An exposed leucine on one of the target's helices sits in the middle of this site, with more hydrophobic side chains beside it and arginines around the edges. The target is a resolvase/invertase-type recombinase catalytic domain-containing protein from Nocardia cyriacigeorgica, and the binder is a 118-residue nanobody.

Target sequence: MIPSHFENSILHTHPNPPSAARLPRPHAIGYLRADRTTNPGFTHARLRLLAIAHGYHLTHILTVPGQDPTTDLLRLLRTLTPDTEAILTPDPTHLTDRQTHVLRTFCALHTGGDLHPRVHIAR

Starting nanobody: QVQLVQSGGGLVQAGGSLRLSCAASVRYAIVVEFGWYRQAPGKQRELVADILTDGSANYADSGKGRFTISRDNAKNTVYLQMNRLKPEDTAVYYCHAIYNDGGVQHAWGQGTQVTVSS

In silico complex, binder last:
Amino acid sequence: MIPSHFENSILHTHPNPPSAARLPRPHAIGYLRADRTTNPGFTHARLRLLAIAHGYHLTHILTVPGQDPTTDLLRLLRTLTPDTEAILTPDPTHLTDRQTHVLRTFCALHTGGDLHPRVHIAR
Amino acid sequence: QVQLVQSGGGLVQAGGSLRLSCAASVRYAIVVEFGWYRQAPGKQRELVADILTDGSANYADSGKGRFTISRDNAKNTVYLQMNRLKPEDTAVYYCHAIYNDGGVQHAWGQGTQVTVSS
Repeated sequence: MIPSHFENSILHTHPNPPSAARLPRPHAIGYLRADRTTNPGFTHARLRLLAIAHGYHLTHILTVPGQDPTTDLLRLLRTLTPDTEAILTPDPTHLTDRQTHVLRTFCALHTGGDLHPRVHIAR
Repeated sequence: QVQLVQSGGGLVQAGGSLRLSCAASVRYAIVVEFGWYRQAPGKQRELVADILTDGSANYADSGKGRFTISRDNAKNTVYLQMNRLKPEDTAVYYCHAIYNDGGVQHAWGQGTQVTVSS
């Protein structure tokens, strides 16, 4: 029930059959910096409520140290899947402007109550 | 779909150097992140290094100071320069890319064997 270290269901995906009567909820990832988070339990709860309020299935919350923006960004990028439609943060201070610019090419950002739509790149 | 074609690798004595290359066959897509992973027999695949479009890079501890990742954006190609190789660097090395094609997409190269003899 808790063999979590072998979490490769994304790599060996077995898509659940969608219900013909409803569409699957879009996926979101929660993202927060440990150095910007004074109460992690409360912040996780707020992110889950934010996901519910916007109709997302929150797949997980990634917590990064916050000391190396390049390493943190690369770590987040590696977690994105084609199903990821949004990244949710508690407020704008959890992402730098550069991180925001890169991430918005892949998905929308919700920084607290603010929505930053995905920016499409030219083909 | 983006396809990744790897070259380089082979057999080298300890202390030697190798340069791996991986070219993305893309039409107009920009690869946002290239990465190098490796998998030794009986071990899980692990990140070695990865790199963003602007050249900013991240390195795993195992190769830090010995390995250098770089990219040529005009050729959509990523390189891994491996210096002062050790027998424990022996593994199959895989190129990885993150790019946008109607959303985030991941691609993997075919793998190349690197063998470092003592």

All structures and binding effects here are inferred by computation, and none has been measured. Numbering runs sequentially along each chain, with no antibody scheme.

That leucine is the target's L74, and the binder starts with E33 from CDR1 and D50 and L52 from CDR2 gathered around it. Binder D50 and D54 form salt bridges with target R78 and R98, respectively. CDR3 covers the target's L77, L80 to P82 and F106, and reaches out to its R118 and R123. Each variant is built on the running best and compared with it.

As a result of D54->Y in CDR2, predicted affinity decreases. The aspartate pairs with target R98, whereas the tyrosine lies against R98 and V102 with no charge to offer. Binder N58 also loses its close fit against target T71. The added ring surface apparently cannot pay for the missing salt bridge, and the starting design stays.

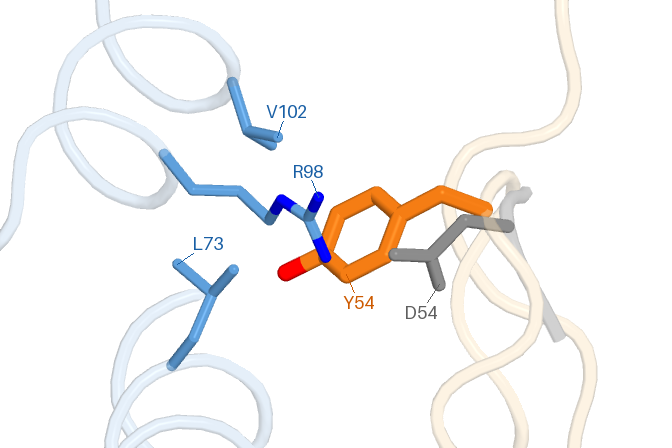
D54->Y near target L73, R98 and V102, with the old side chain in gray, the new one in orange and target residues in blue. Throughout, dashed lines are the polar contacts of just the one model drawn; the description keeps to bonds found in a majority of the models.

G103->E in CDR3 is predicted to reduce affinity for the target. The glycine only grazes target R118. The glutamate rests against target P82, and the backbone of binder G102 gains a hydrogen bond to R118, so the contacts alone don't explain the drop. One possibility is that an acid is unwelcome near the target's D83 and E85. The swap is dropped.

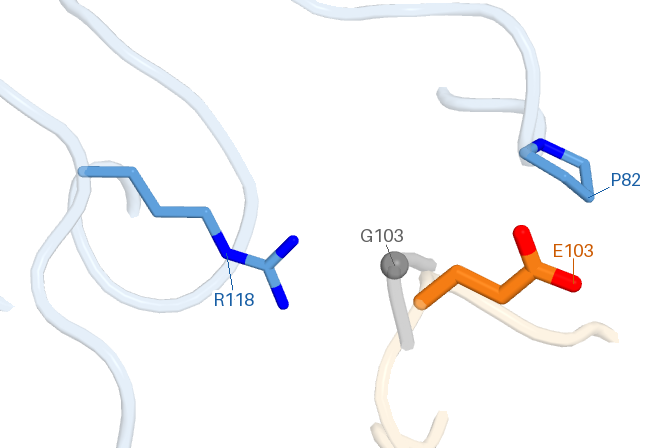
G103->E beside target P82 and R118.

The N58->S variant's computed affinity for the target increases. Both asparagine and serine at this CDR2 position touch target T71 and hydrogen-bond to it, so the contacts show no obvious cause. Serine may simply make the same bond with a shorter side chain that is easier to hold in place. This becomes the running best.

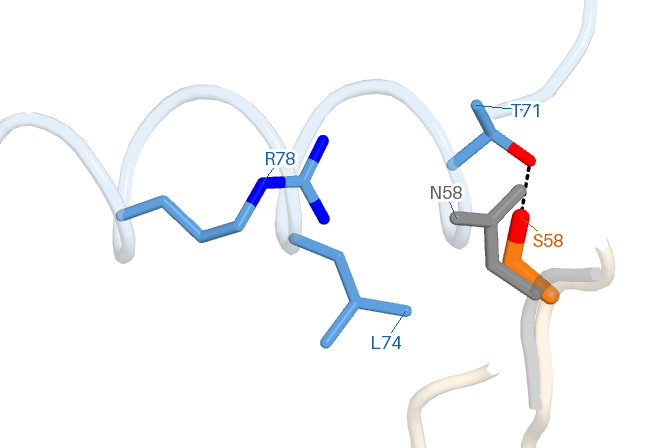
N58->S with target T71, L74 and R78.

With L52->R, the binder is expected to bind much less tightly. The CDR2 leucine nestles against target L73 and L74, while the arginine version cannot be placed on the target with any confidence. That leaves no new contacts to interpret, but a long, charged side chain is a plausible misfit on a hydrophobic patch flanked by arginines. L52 stays.

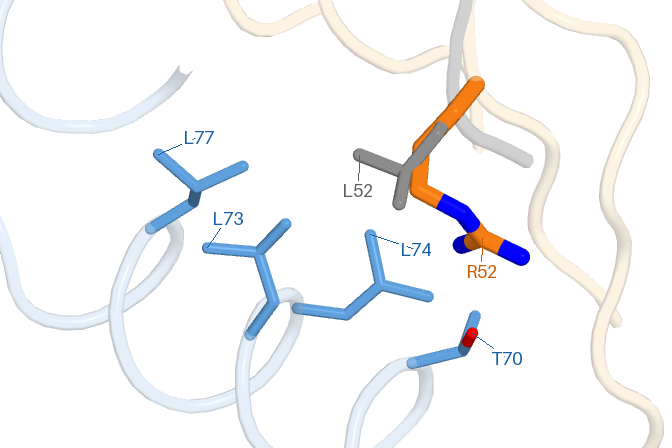
L52->R with target T70, L73, L74 and L77.

With the running best as the baseline, L52->Y/Q105->M sharply lowers predicted affinity. The tyrosine keeps target L74 and reaches L77, R98 and V102, but gives up L73. Position 105 in CDR3 only skims target P82, whether it is glutamine or methionine. Elsewhere, binder S58 loses its hydrogen bond to target T71, and binder Y28 and I98 come away from target R123 and F106, respectively. I suspect the bulky ring disturbs the fit, though the two swaps aren't separated here. Neither is kept.

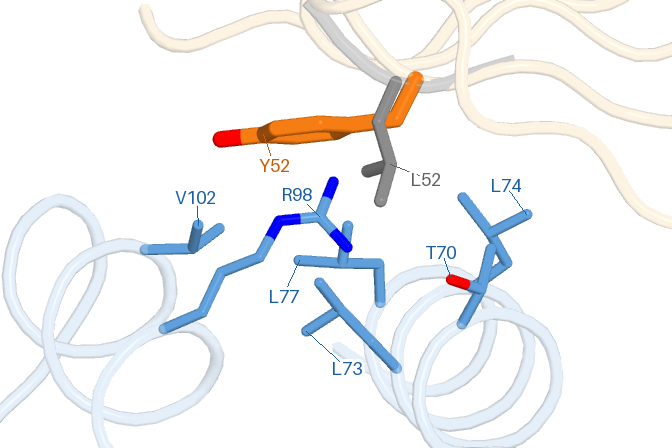
L52->Y among target L73, L74, L77, R98 and V102.

Were the binder to take on V104->A/H106->E, the predicted result would be a large loss of binding. In the running best, V104 of CDR3 touches target L80, T81 and F106, while H106 leans on target R78 and hydrogen-bonds to the backbone of L80. The variant docks differently, with the alanine against target L77 and F106 and the glutamate in a salt bridge with R78. Losing the histidine's backbone bond may remove an anchor for the loop, but either swap could contribute. A new salt bridge is no guarantee of a better complex, and the pair is dropped.

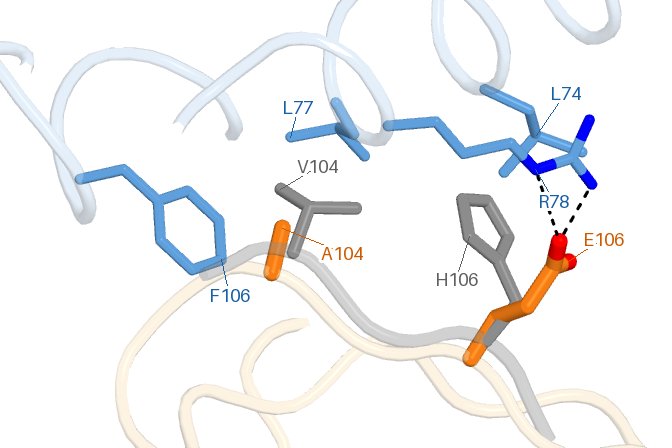
V104->A/H106->E near target L74, L77, R78 and F106, with the old binder superimposed on the new pose.

As a result of G103->R, predicted affinity roughly holds. Like the earlier glutamate, the arginine settles against target P82, and the backbone of binder G102 bonds to target R118. Meanwhile, the salt bridge from binder D101 to target R123 disappears. Since arginine is tolerated where glutamate is not, charge seems a likelier problem here than size. With no clear gain, the glycine stays.

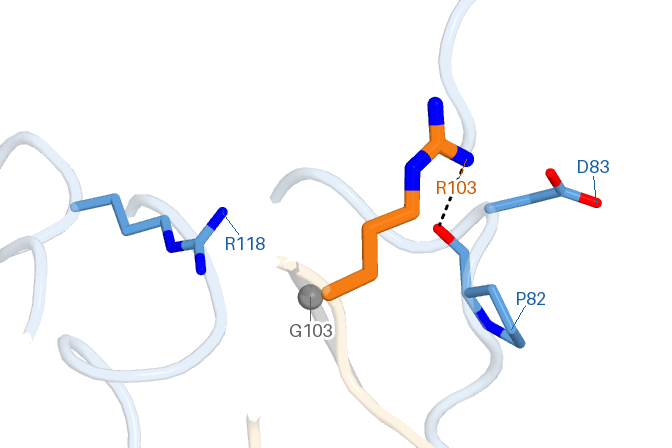
G103->R beside target P82, D83 and R118.

Y99->K in CDR3, compared with the running best, is predicted to reduce affinity. Neither side chain does more than brush target F106, and the contact changes turn up elsewhere. Binder N100 gains a hydrogen bond to target T105 but loses the one to R118, and binder Y28 and D101 both let go of target R123. The tyrosine may help shape the loop so that its neighbours can reach their partners, and it is retained.

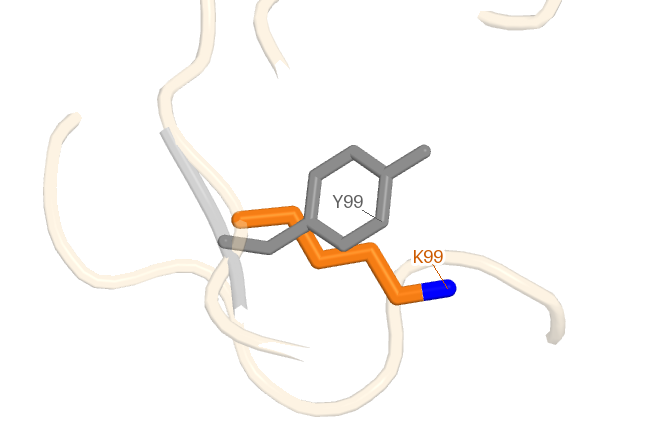
Y99->K, with no target residue close enough to be drawn.

The E33->Q variant's modelled affinity increases. The CDR1 glutamate simply lies against target L74. Glutamine keeps that contact, extends to target L77 and adds a hydrogen bond to the backbone of L74. The two are nearly the same size, but an amide can donate a bond to a backbone carbonyl, and it probably costs less than a charge to bury among leucines. The gain comes despite the loss of the salt bridge between binder D101 and target R123, which suggests that this outer contact is dispensable. Q33 joins S58 in the running best.

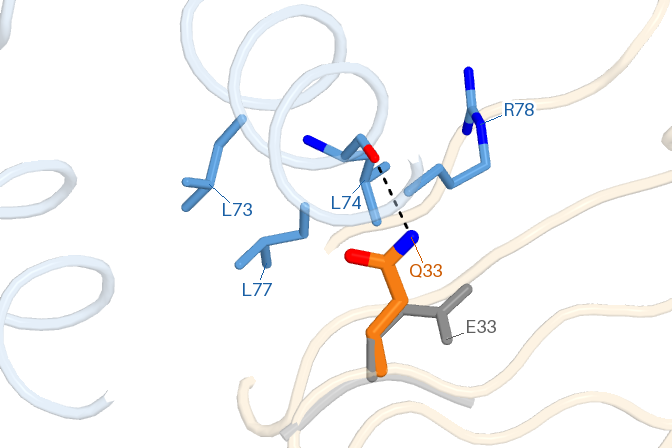
E33->Q with target L73, L74, L77 and R78.

With G103->R, now on the Q33 background, the binder is expected to bind about as tightly. The glycine has only glancing contact with target F106 and R118. The arginine lies against target P82, hydrogen-bonds to its backbone and forms a salt bridge with target E85. Binder G102 again bonds to target R118, and binder H106 gains contact with target R78. It looks like a richer interface, but polar contacts at the rim compete with water, and pinning down an arginine has its own cost, which may be why nothing is gained. Glycine stays again.

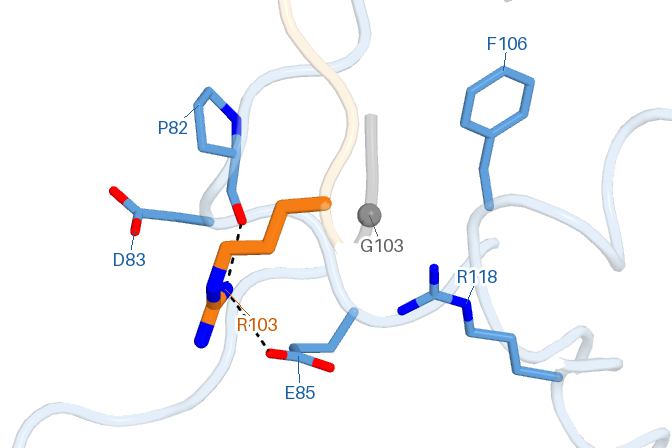
G103->R with target P82, D83, E85, F106 and R118.

With the running best as the baseline, D54->R greatly lowers predicted affinity. The salt bridge to target R98 is gone, and the arginine is left just within reach of target H101. The binder shifts, so that its I30 meets target I121 and its V32 meets target V102 and T105, while its Q33 loses both L74 and L77 on the target. Repulsion from R98 would fit the series, since removing the negative charge hurts and reversing it hurts more. D54 is kept.

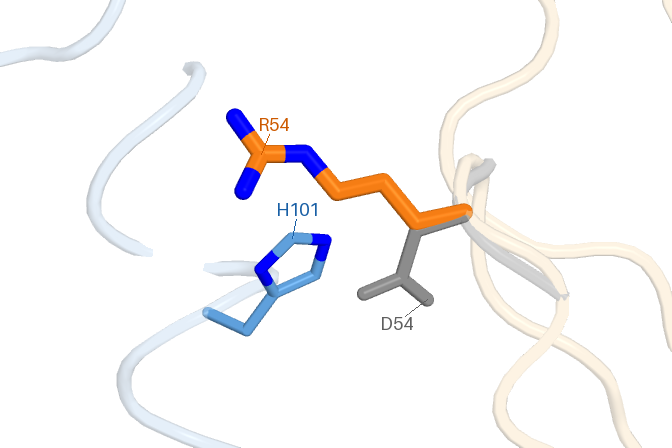
D54->R near target H101, with the old binder superimposed on the new pose.

Were the binder to take on L52->P, the expected result would be a large loss of binding. The proline sits against target R98 and H101 instead of L73 and L74. The binder slides much as it does with arginine at 54, making the same new contacts through I30 and V32 and pulling Q33 off the target's leucines. Proline lacks leucine's reach and constrains the backbone, and either could unseat CDR2. The swap is discarded.

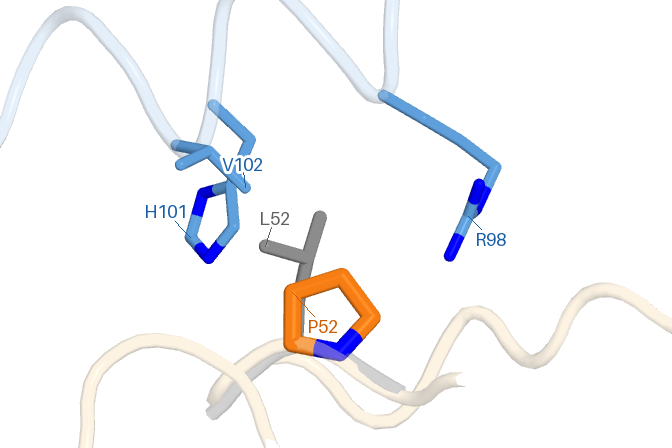
L52->P near target R98, H101 and V102, with the old binder superimposed on the new pose.

As a result of Q33->L, predicted affinity decreases steeply. Leucine might seem a natural partner for target L74 and L77, yet it ends up against target V102, and it cannot make the glutamine's hydrogen bond to the L74 backbone. Binder L52 also loses target L73, and binder S56 loses target T70. Glutamate and leucine both fare worse than glutamine, which points to the value of a neutral hydrogen-bond donor here. Q33 stays.

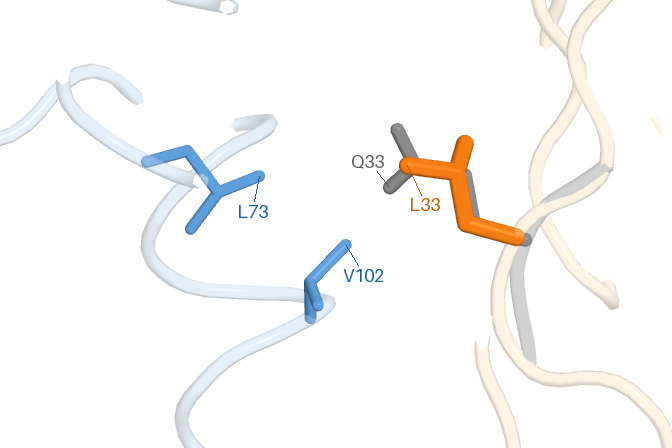
Q33->L near target L73 and V102, with the old binder superimposed on the new pose.

S56->G/V104->A is predicted to enhance affinity for the target. In CDR2, the serine's contact with target T70 gives way to a glycine that only brushes T70, L74 and R98. In CDR3, the alanine keeps target L80 and F106 but gives up the valine's contacts with T81 and P82. Binder Q105 now rests against target P82, and binder H106 against target R78. Smaller residues may let the loops settle more comfortably, though neither swap can be credited alone. Alanine at 104 is evidently acceptable in this setting, which casts more suspicion on H106->E in the earlier pair. Both swaps enter the running best.

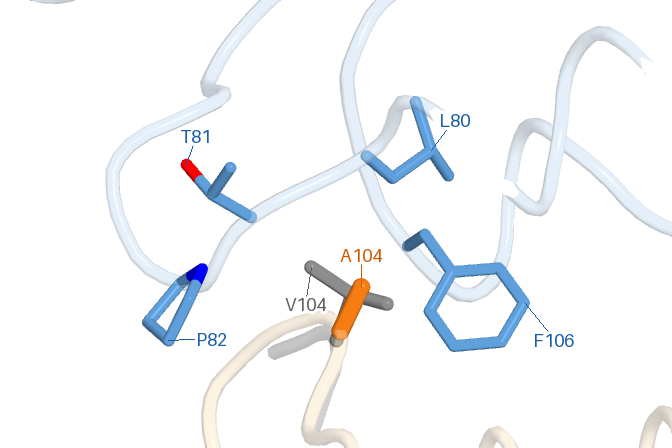
V104->A with target L80, T81, P82 and F106.

The D50->T variant's computed affinity decreases. Threonine preserves the contact with target L74 but loses the salt bridge to target R78. No other contact changes, so this is fairly clean evidence that the charge pair contributes. The aspartate stays.

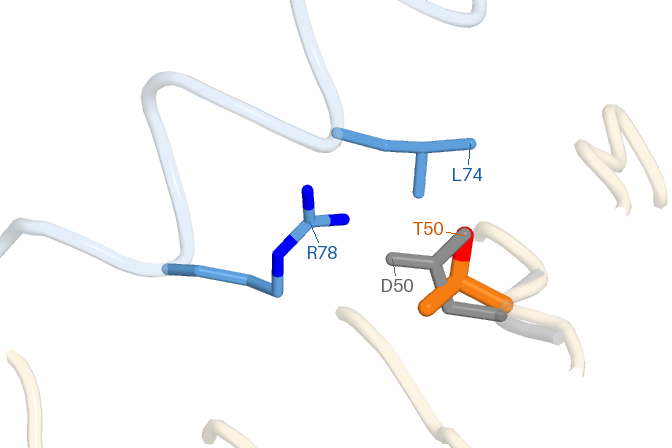
D50->T with target L74 and R78.

With L52->V/A57->R, the binder is expected to bind less tightly. The shorter valine only skims target L73 and L74, along with L77, R98 and V102. Position 57 in CDR2 stays at the fringe of target T70 and L74 as either alanine or arginine, and binder H106 loses its contact with target R78. A looser hydrophobic fit at 52 is the likelier cause, although the arginine's share is unknown. Neither swap is carried forward.

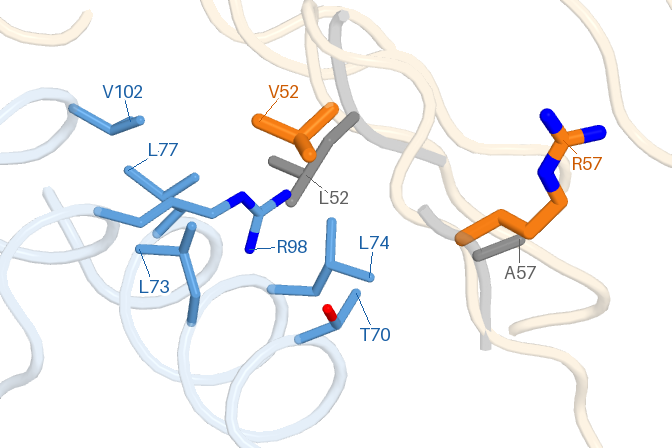
L52->V/A57->R near target T70, L73, L74, L77, R98 and V102.

The best design overall is therefore E33->Q/S56->G/N58->S/V104->A. It is predicted to bind far better than the starting nanobody, and its interface is modelled with confidence.

Final nanobody: QVQLVQSGGGLVQAGGSLRLSCAASVRYAIVVQFGWYRQAPGKQRELVADILTDGGASYADSGKGRFTISRDNAKNTVYLQMNRLKPEDTAVYYCHAIYNDGGAQHAWGQGTQVTVSS

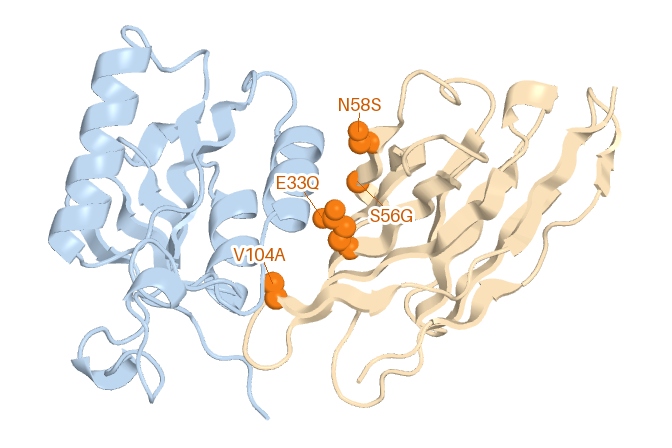
The whole final complex, with the target in pale blue, the binder in pale orange and the side chains that differ from the start as orange spheres.

For this target, the predictions favor a close fit over its L73, L74 and L77, with an acid for each of the flanking arginines. On the binder, that means leucine at 52, a glutamine at 33 that can bond to the L74 backbone, and aspartates at 50 and 54 facing R78 and R98. Serine is preferred to asparagine at 58, opposite target T71, and glycine at 56 with alanine at 104 is favored as a pair.

Around target F106, the final model relies on binder V32, N100 and A104, with N100 also bonding to target T105 and R118. Binder I98 covers target L77 and R78, and binder H106 holds the backbone of target L80. Y99 looks worth keeping despite its slight contact.

The predictions argue against charge, bulk or proline at binder position 52, and probably against shortening it. They also disfavor removing either aspartate's charge, leucine at 33, lysine at 99, glutamate at 103 and, less certainly, glutamate at 106. Extra salt bridges at the rim, to target E85 or R123, appear to offer little.